# Designing a minibinder against a YoeB interferase

A phenylalanine on a helix of the target lay at the centre of this binding site, with other hydrophobic side chains beside it and charged ones around the rim. The target was the putative mRNA interferase YoeB of *Ferruginivarius sediminum*, and the binder was a helical protein of 94 residues.

Target sequence: MRRVEFSSVARRQLARVAKKRPELLSAVFESVADLRLDPFGGLNKPEPLRGSYQGYWSIRLNKKDRLVYTVADDSILVYSVEGHYNDH

Starting binder: MSKEKKERILKEAEELYESFKEFFKEAKEKHGGLTLEEIEKLEEEEEDEGDREAYEAIREALENGESVFEYLEDEEKDFAEAYEAYVESLEKSQ

Predicted structure:
Amino acid sequence: MRRVEFSSVARRQLARVAKKRPELLSAVFESVADLRLDPFGGLNKPEPLRGSYQGYWSIRLNKKDRLVYTVADDSILVYSVEGHYNDH
Amino acid sequence: MSKEKKERILKEAEELYESFKEFFKEAKEKHGGLTLEEIEKLEEEEEDEGDREAYEAIREALENGESVFEYLEDEEKDFAEAYEAYVESLEKSQ
Repeated sequence: MRRVEFSSVARRQLARVAKKRPELLSAVFESVADLRLDPFGGLNKPEPLRGSYQGYWSIRLNKKDRLVYTVADDSILVYSVEGHYNDH
Repeated sequence: MSKEKKERILKEAEELYESFKEFFKEAKEKHGGLTLEEIEKLEEEEEDEGDREAYEAIREALENGESVFEYLEDEEKDFAEAYEAYVESLEKSQ
């Protein structure tokens, strides 16, 4: 089963999120559990990103936030868990 | 929803939480005693954007009178509380 790793950006976001938006942290826990089962499909309905983000995937955590990640043979790297990259 | 899915989510959440406990332990050991000047130097020298942002947040905490160790302990405590609240709420959803 793939292990899940977090980038420096994602780790900083998670620390802030735990303090100020704990409901988003809950969404992250549930999403990661589903990503390990199927990082390319399933209930999360992941979408591959295009253009300058080619090679990245995203899933929707809520109305405003997406989890952005990449998949390797033995791991999933979460790049970010906060923000909608086109609306800020 | 199902007991099997609930158990799988709890297991994944526990594994993530243990990974972050180790991360905070290492961060406190490596950085907890650093001064404002030392943190500023790390921030300036860091090439990774995410790590530089982490040093920036620590620098701001130091400027407001916290130690690096205190800042990191507060972050770890907030993460632990959020994890525990999630586990409790998931267990009650059955």

All structures and binding effects described here were computed, not measured. Each variant was made from, and compared with, the best design so far, called the incumbent.

## The faces of binder helices 1 and 4

The first variant combined Glu12 to Tyr with Phe20 to Val, both in helix 1. Glu12 had packed against target Ala33 and formed a salt bridge with target Arg36, while Phe20 had rested on target Arg11 and Leu14. The pair was predicted to make the binder stick far less tightly, and no reliable bound arrangement emerged. Losing the charge, the ring or both could have been responsible.

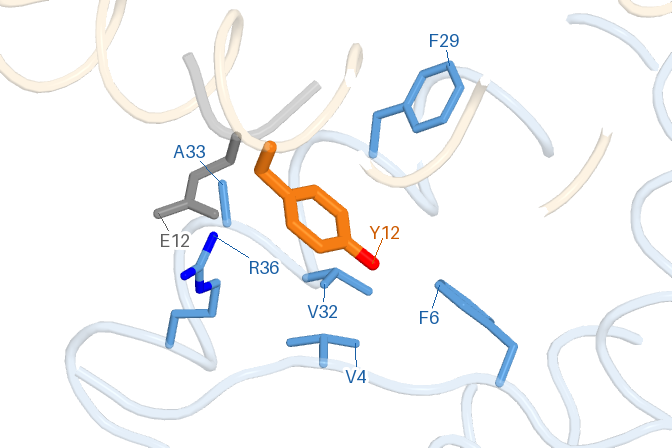
Glu12 to Tyr near target Phe29, Ala33 and Arg36, with the old side chain gray, the new one orange and target residues blue. These views use one predicted model apiece and draw its polar contacts as dashes; the text follows the consensus of the predictions, so the two can differ.

Glu75 to Asp shortened a helix 4 residue that had only grazed target Ala15 and Arg16. The change seemed unfavorable to predicted binding, and the complex could not be modelled with confidence. Those faint contacts explained little, though the shorter acid may have lacked the reach for nearby target arginines.

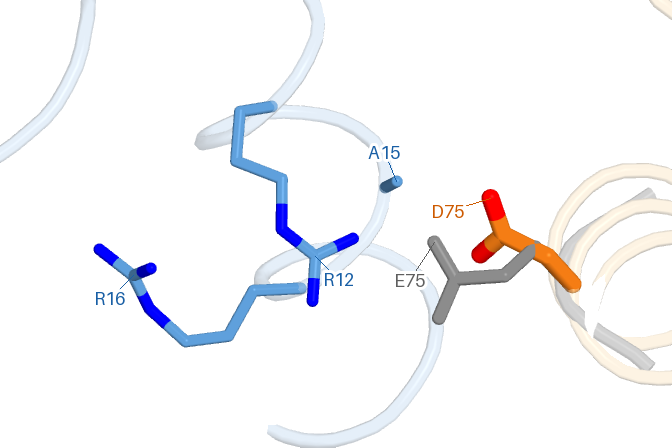
Glu75 to Asp, overlaid on the earlier design's pose, near target Arg12, Ala15 and Arg16.

Ile9 to Ser came with Glu53 to Asn. Ile9 had lain against target Glu30 and Ala33, whereas Glu53, in helix 3, had no lasting contact. The predicted interaction was essentially unaffected, and neither change was kept. Ser9 only brushed the isoleucine's partners, and Asn53 stayed clear of the target. Binder Tyr86 lost its hydrogen bond to target Glu30, but binder Met1 settled against that residue, perhaps compensating.

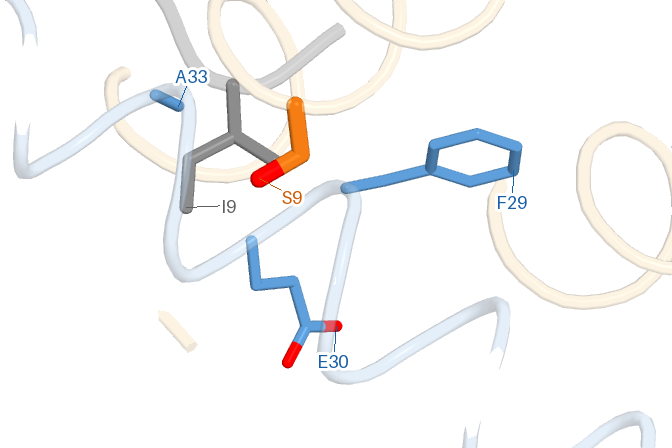
Ile9 to Ser beside target Phe29, Glu30 and Ala33.

## Around target Phe6 and Phe29

Ser19 to Met replaced a helix 1 residue that had made no steady contact. The computed verdict was better binding, and this variant became the incumbent. Met19 packed against target Phe6 and Arg11, its long, flexible side chain apparently covering nonpolar surface that serine could not reach.

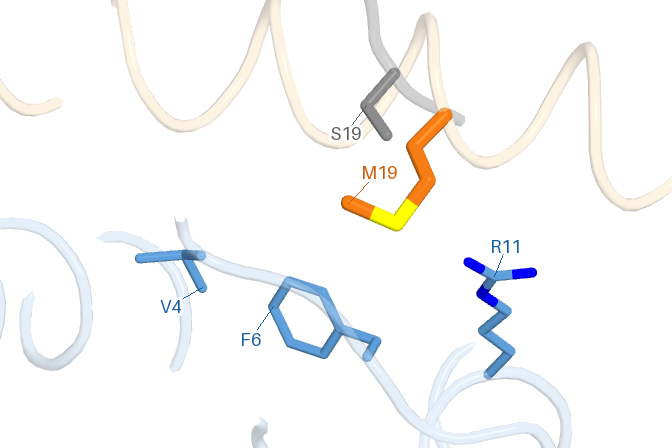
Ser19 to Met near target Val4, Phe6 and Arg11.

Glu12 to Asp shortened the acid that had touched target Val32 and Ala33 and paired with target Arg36. This variant outperformed the incumbent in predicted binding and replaced it. Asp12 gave up Val32 but retained the other partners and the salt bridge. Binder Phe20 now reached target Phe6, and binder Tyr83 reached target Phe29, suggesting that the shorter acid let the helices seat more favorably.

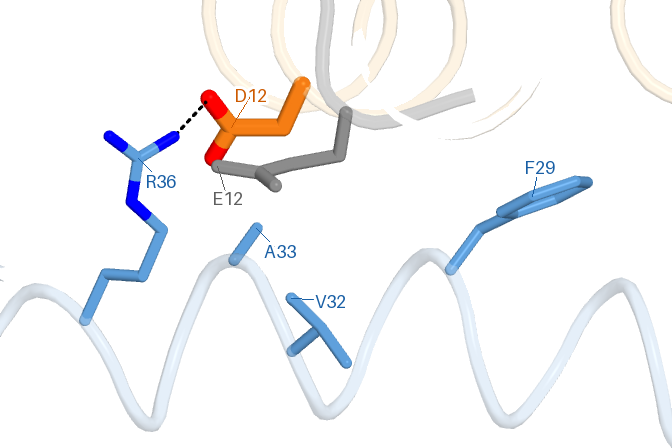
Glu12 to Asp among target Phe29, Val32, Ala33 and Arg36.

Ala13 to Arg altered a helix 1 residue that had sat against target Phe29. Modelled binding was far worse than the incumbent's. Arg13 found no steady partner, binder Asp12 lost its packing on target Ala33 and Arg36, and binder Leu16 left target Phe6. A long, charged side chain probably could not fit where a methyl group had met the ring.

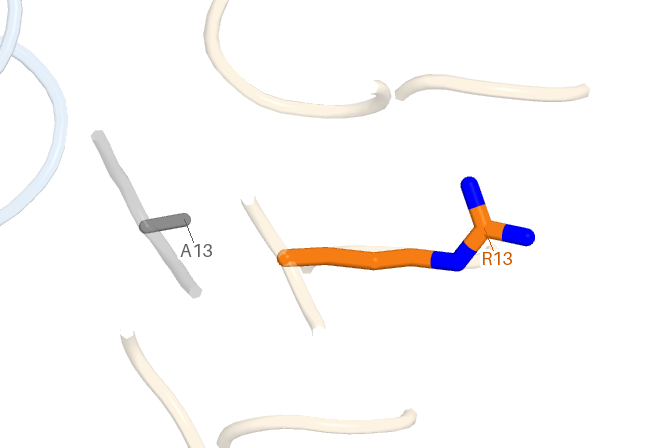
Ala13 to Arg, with the old binder overlaid on the new pose and no target residue close enough to draw.

Ala13 to Lys was paired with Met19 to Val, at positions that had touched target Phe29 and Phe6 respectively. Put simply, the binder was expected to hold much less tightly. Neither new residue kept a steady contact, and although salt bridges formed elsewhere, the one between binder Glu75 and target Arg12 disappeared. Crowding at 13 and insufficient reach at 19 were both plausible causes.

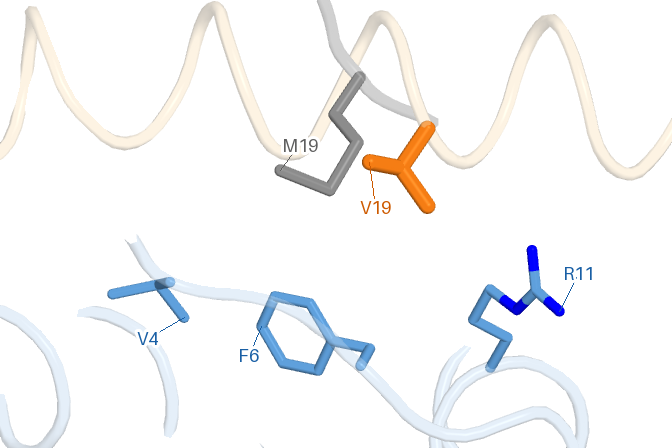
Met19 to Val near target Val4, Phe6 and Arg11.

## The rim of the site

Lys5 to Arg changed a helix 1 residue that had formed a salt bridge with target Asp34. It appeared favorable to predicted binding and was carried forward. Arg5 preserved the bridge, and binder Phe24 gained contact with target Ala15. Arginine's broad guanidinium group may have engaged the carboxylate better than lysine's amine.

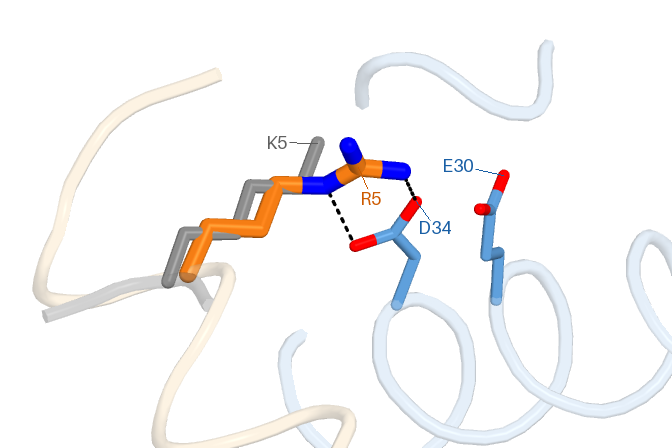
Lys5 to Arg beside target Glu30 and Asp34.

Glu75 to Leu removed the acid that, in the incumbent, had paired with target Arg12. The modelled interaction suffered greatly. Leu75 merely skimmed target Ala15, and despite some new contacts, binder Arg8, Leu16 and Phe20 each lost packing. Together with the aspartate variant, this suggested that the position needed both charge and length.

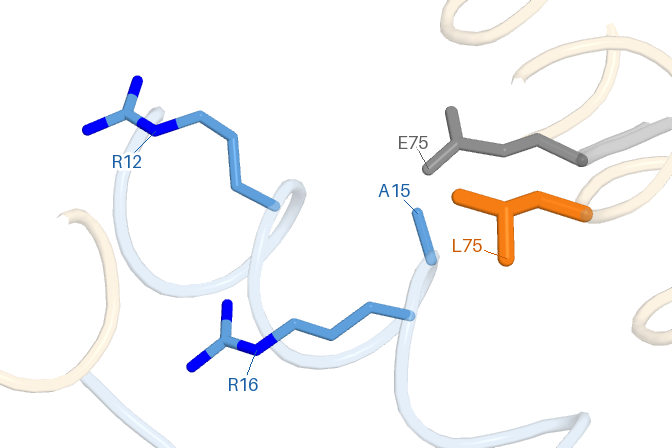
Glu75 to Leu near target Arg12, Ala15 and Arg16.

Ile9 to Val trimmed the side chain lying on target Glu30 and Ala33. The prediction was no real difference, so the incumbent stayed. Val9 held the same partners, implying that isoleucine's extra carbon contributed little.

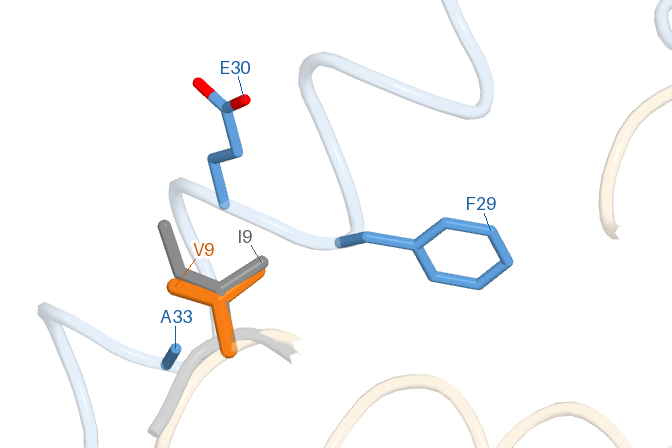
Ile9 to Val beside target Phe29, Glu30 and Ala33.

## Hydrophobic packing along binder helix 1

Met19 to Ala was combined with Phe20 to Tyr. Both old residues had touched target Phe6, and Phe20 had also touched target Arg11 and Leu14. The variant fell far short of the incumbent in computed binding. Tyr20 kept Arg11 and Leu14 and hydrogen-bonded to the Arg11 backbone, but neither new residue reached Phe6. Uncovering that ring probably cost more than the hydrogen bond returned, though neither change could be blamed alone.

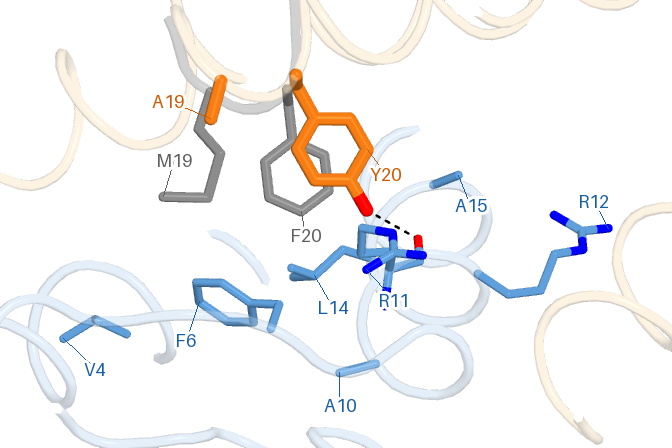
Met19 to Ala and Phe20 to Tyr near target Phe6, Arg11, Leu14 and Ala15.

Ile9 to Val returned alongside Glu76 to Ala. Ile9 had packed against target Glu30 and Ala33, while Glu76, in helix 4, had no persistent contact. Predicted binding was better than the incumbent's, and both changes were kept. Val9 retained its partners, and Ala76 gained none. Since valine alone had been neutral, the comparison pointed to Ala76, at least in combination with Val9, but the contacts did not reveal why.

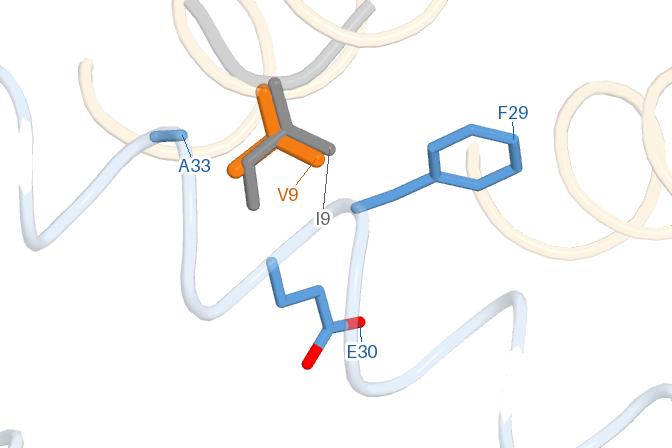
Ile9 to Val, here accompanied by Glu76 to Ala, beside target Phe29, Glu30 and Ala33.

Phe20 to Trp enlarged the ring that had contacted target Phe6, Arg11 and Leu14. The binder was predicted to stick less tightly. Trp20 traded Phe6 for target Ala15, while binder Phe24 lost Ala15 and binder Phe79 lost Leu14. The bulkier indole seemed to displace its neighbors.

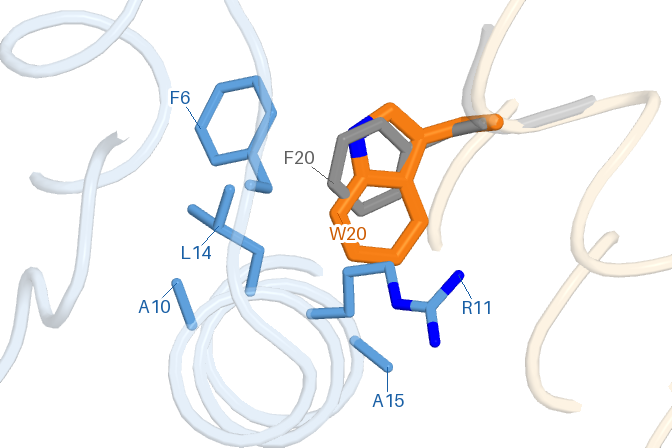
Phe20 to Trp among target Phe6, Arg11, Leu14 and Ala15.

## The edges near target Ser8 and Asp34

Glu49 to Ile changed a helix 3 residue that had leaned on target Val9. It seemed inconsequential for predicted binding and was not retained. Ile49 scarcely met the valine, so the added hydrophobicity probably went unused.

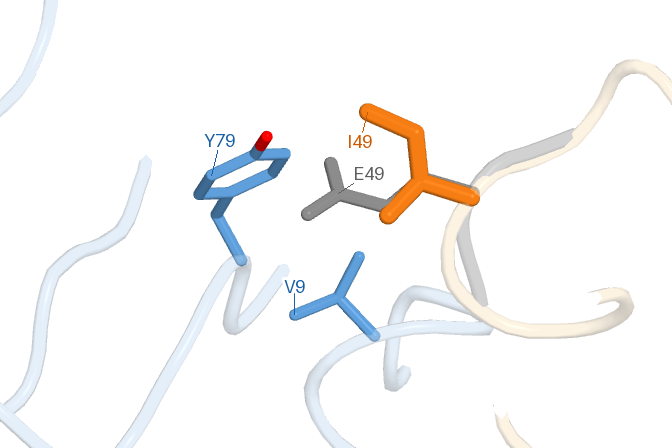
Glu49 to Ile near target Val9 and Tyr79.

Asp51 to Thr, also in helix 3, replaced a residue in glancing contact with target Ser8 and Arg11. The computed interaction was largely unaffected, and the incumbent stood. Thr51 only brushed Ser8, consistent with a peripheral position.

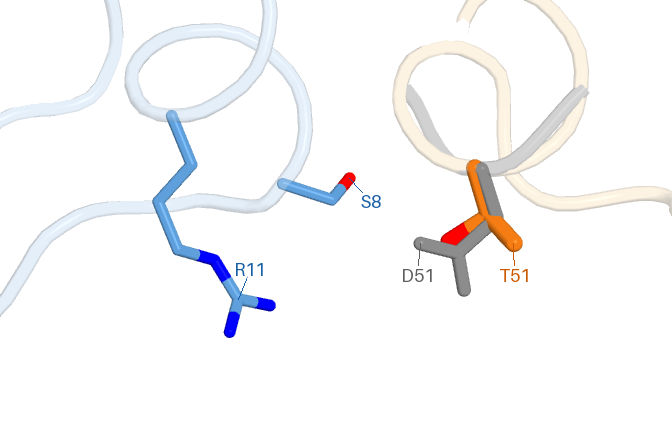
Asp51 to Thr near target Ser8 and Arg11.

Arg8 to Lys came with Asp48 to Phe. Arg8, in helix 1, had hydrogen-bonded to the backbone of target Ala33, formed a salt bridge with target Asp34 and packed on target Leu37. Asp48, in a loop, had hydrogen-bonded to target Ser8. The predicted verdict was much worse binding. Lys8 packed against target Met1, Ala33 and Leu37, but lost those polar bonds and sat near the like charge of target Arg36. Phe48 found no steady partner. Either change could have caused the decline.

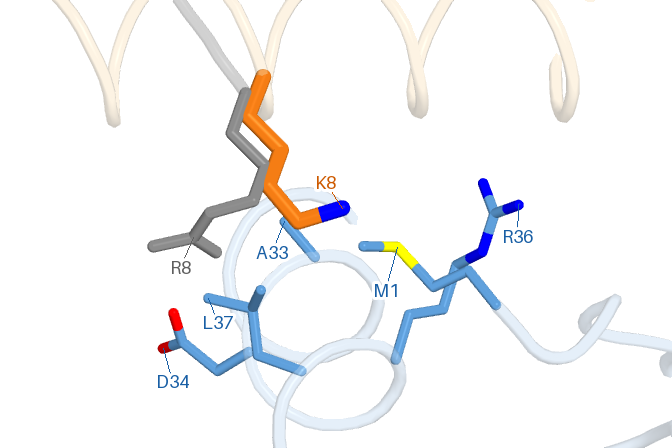
Arg8 to Lys among target Met1, Ala33, Asp34, Arg36 and Leu37.

## What the site favors

The best design carried Lys5 to Arg, Ile9 to Val, Glu12 to Asp, Ser19 to Met and Glu76 to Ala. Its interface was modelled confidently, and its predicted binding far exceeded that of the start.

Final binder: MSKERKERVLKDAEELYEMFKEFFKEAKEKHGGLTLEEIEKLEEEEEDEGDREAYEAIREALENGESVFEYLEDEAKDFAEAYEAYVESLEKSQ

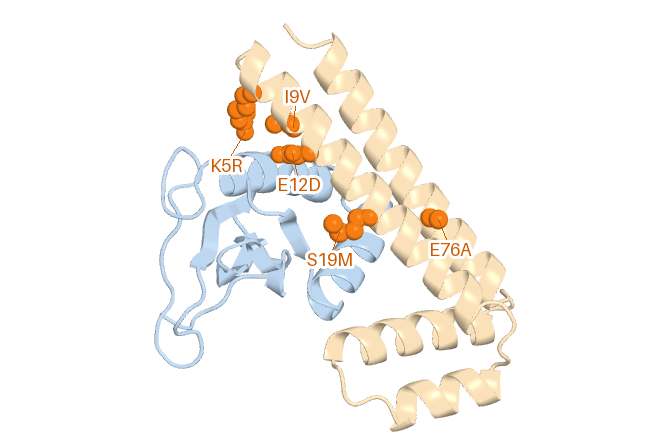
The final complex, with the target pale blue, the binder pale orange and side chains that differ from the start as orange spheres.

The predictions favored a closely fitted hydrophobic centre: a small Ala13 against target Phe29, a long Met19 against target Phe6, and Phe20 spanning target Phe6, Arg11 and Leu14. Binder Leu16, Phe79, Tyr83 and Tyr86 completed this surface but were never varied.

Around it, they favored complementary charges of suitable length: Arg5 facing target Asp34, Asp12 facing target Arg36, and Glu75 facing target Arg12. Arg8 and Asp48 also appeared worth preserving, although they were changed only together. Binder positions 9, 49, 51 and 53 tolerated the substitutions tried, and alanine was preferred at 76 without making contact.

The predictions argued against a long, charged residue at binder position 13, tryptophan at 20, a shorter or uncharged residue at 75, and combinations that uncovered target Phe6.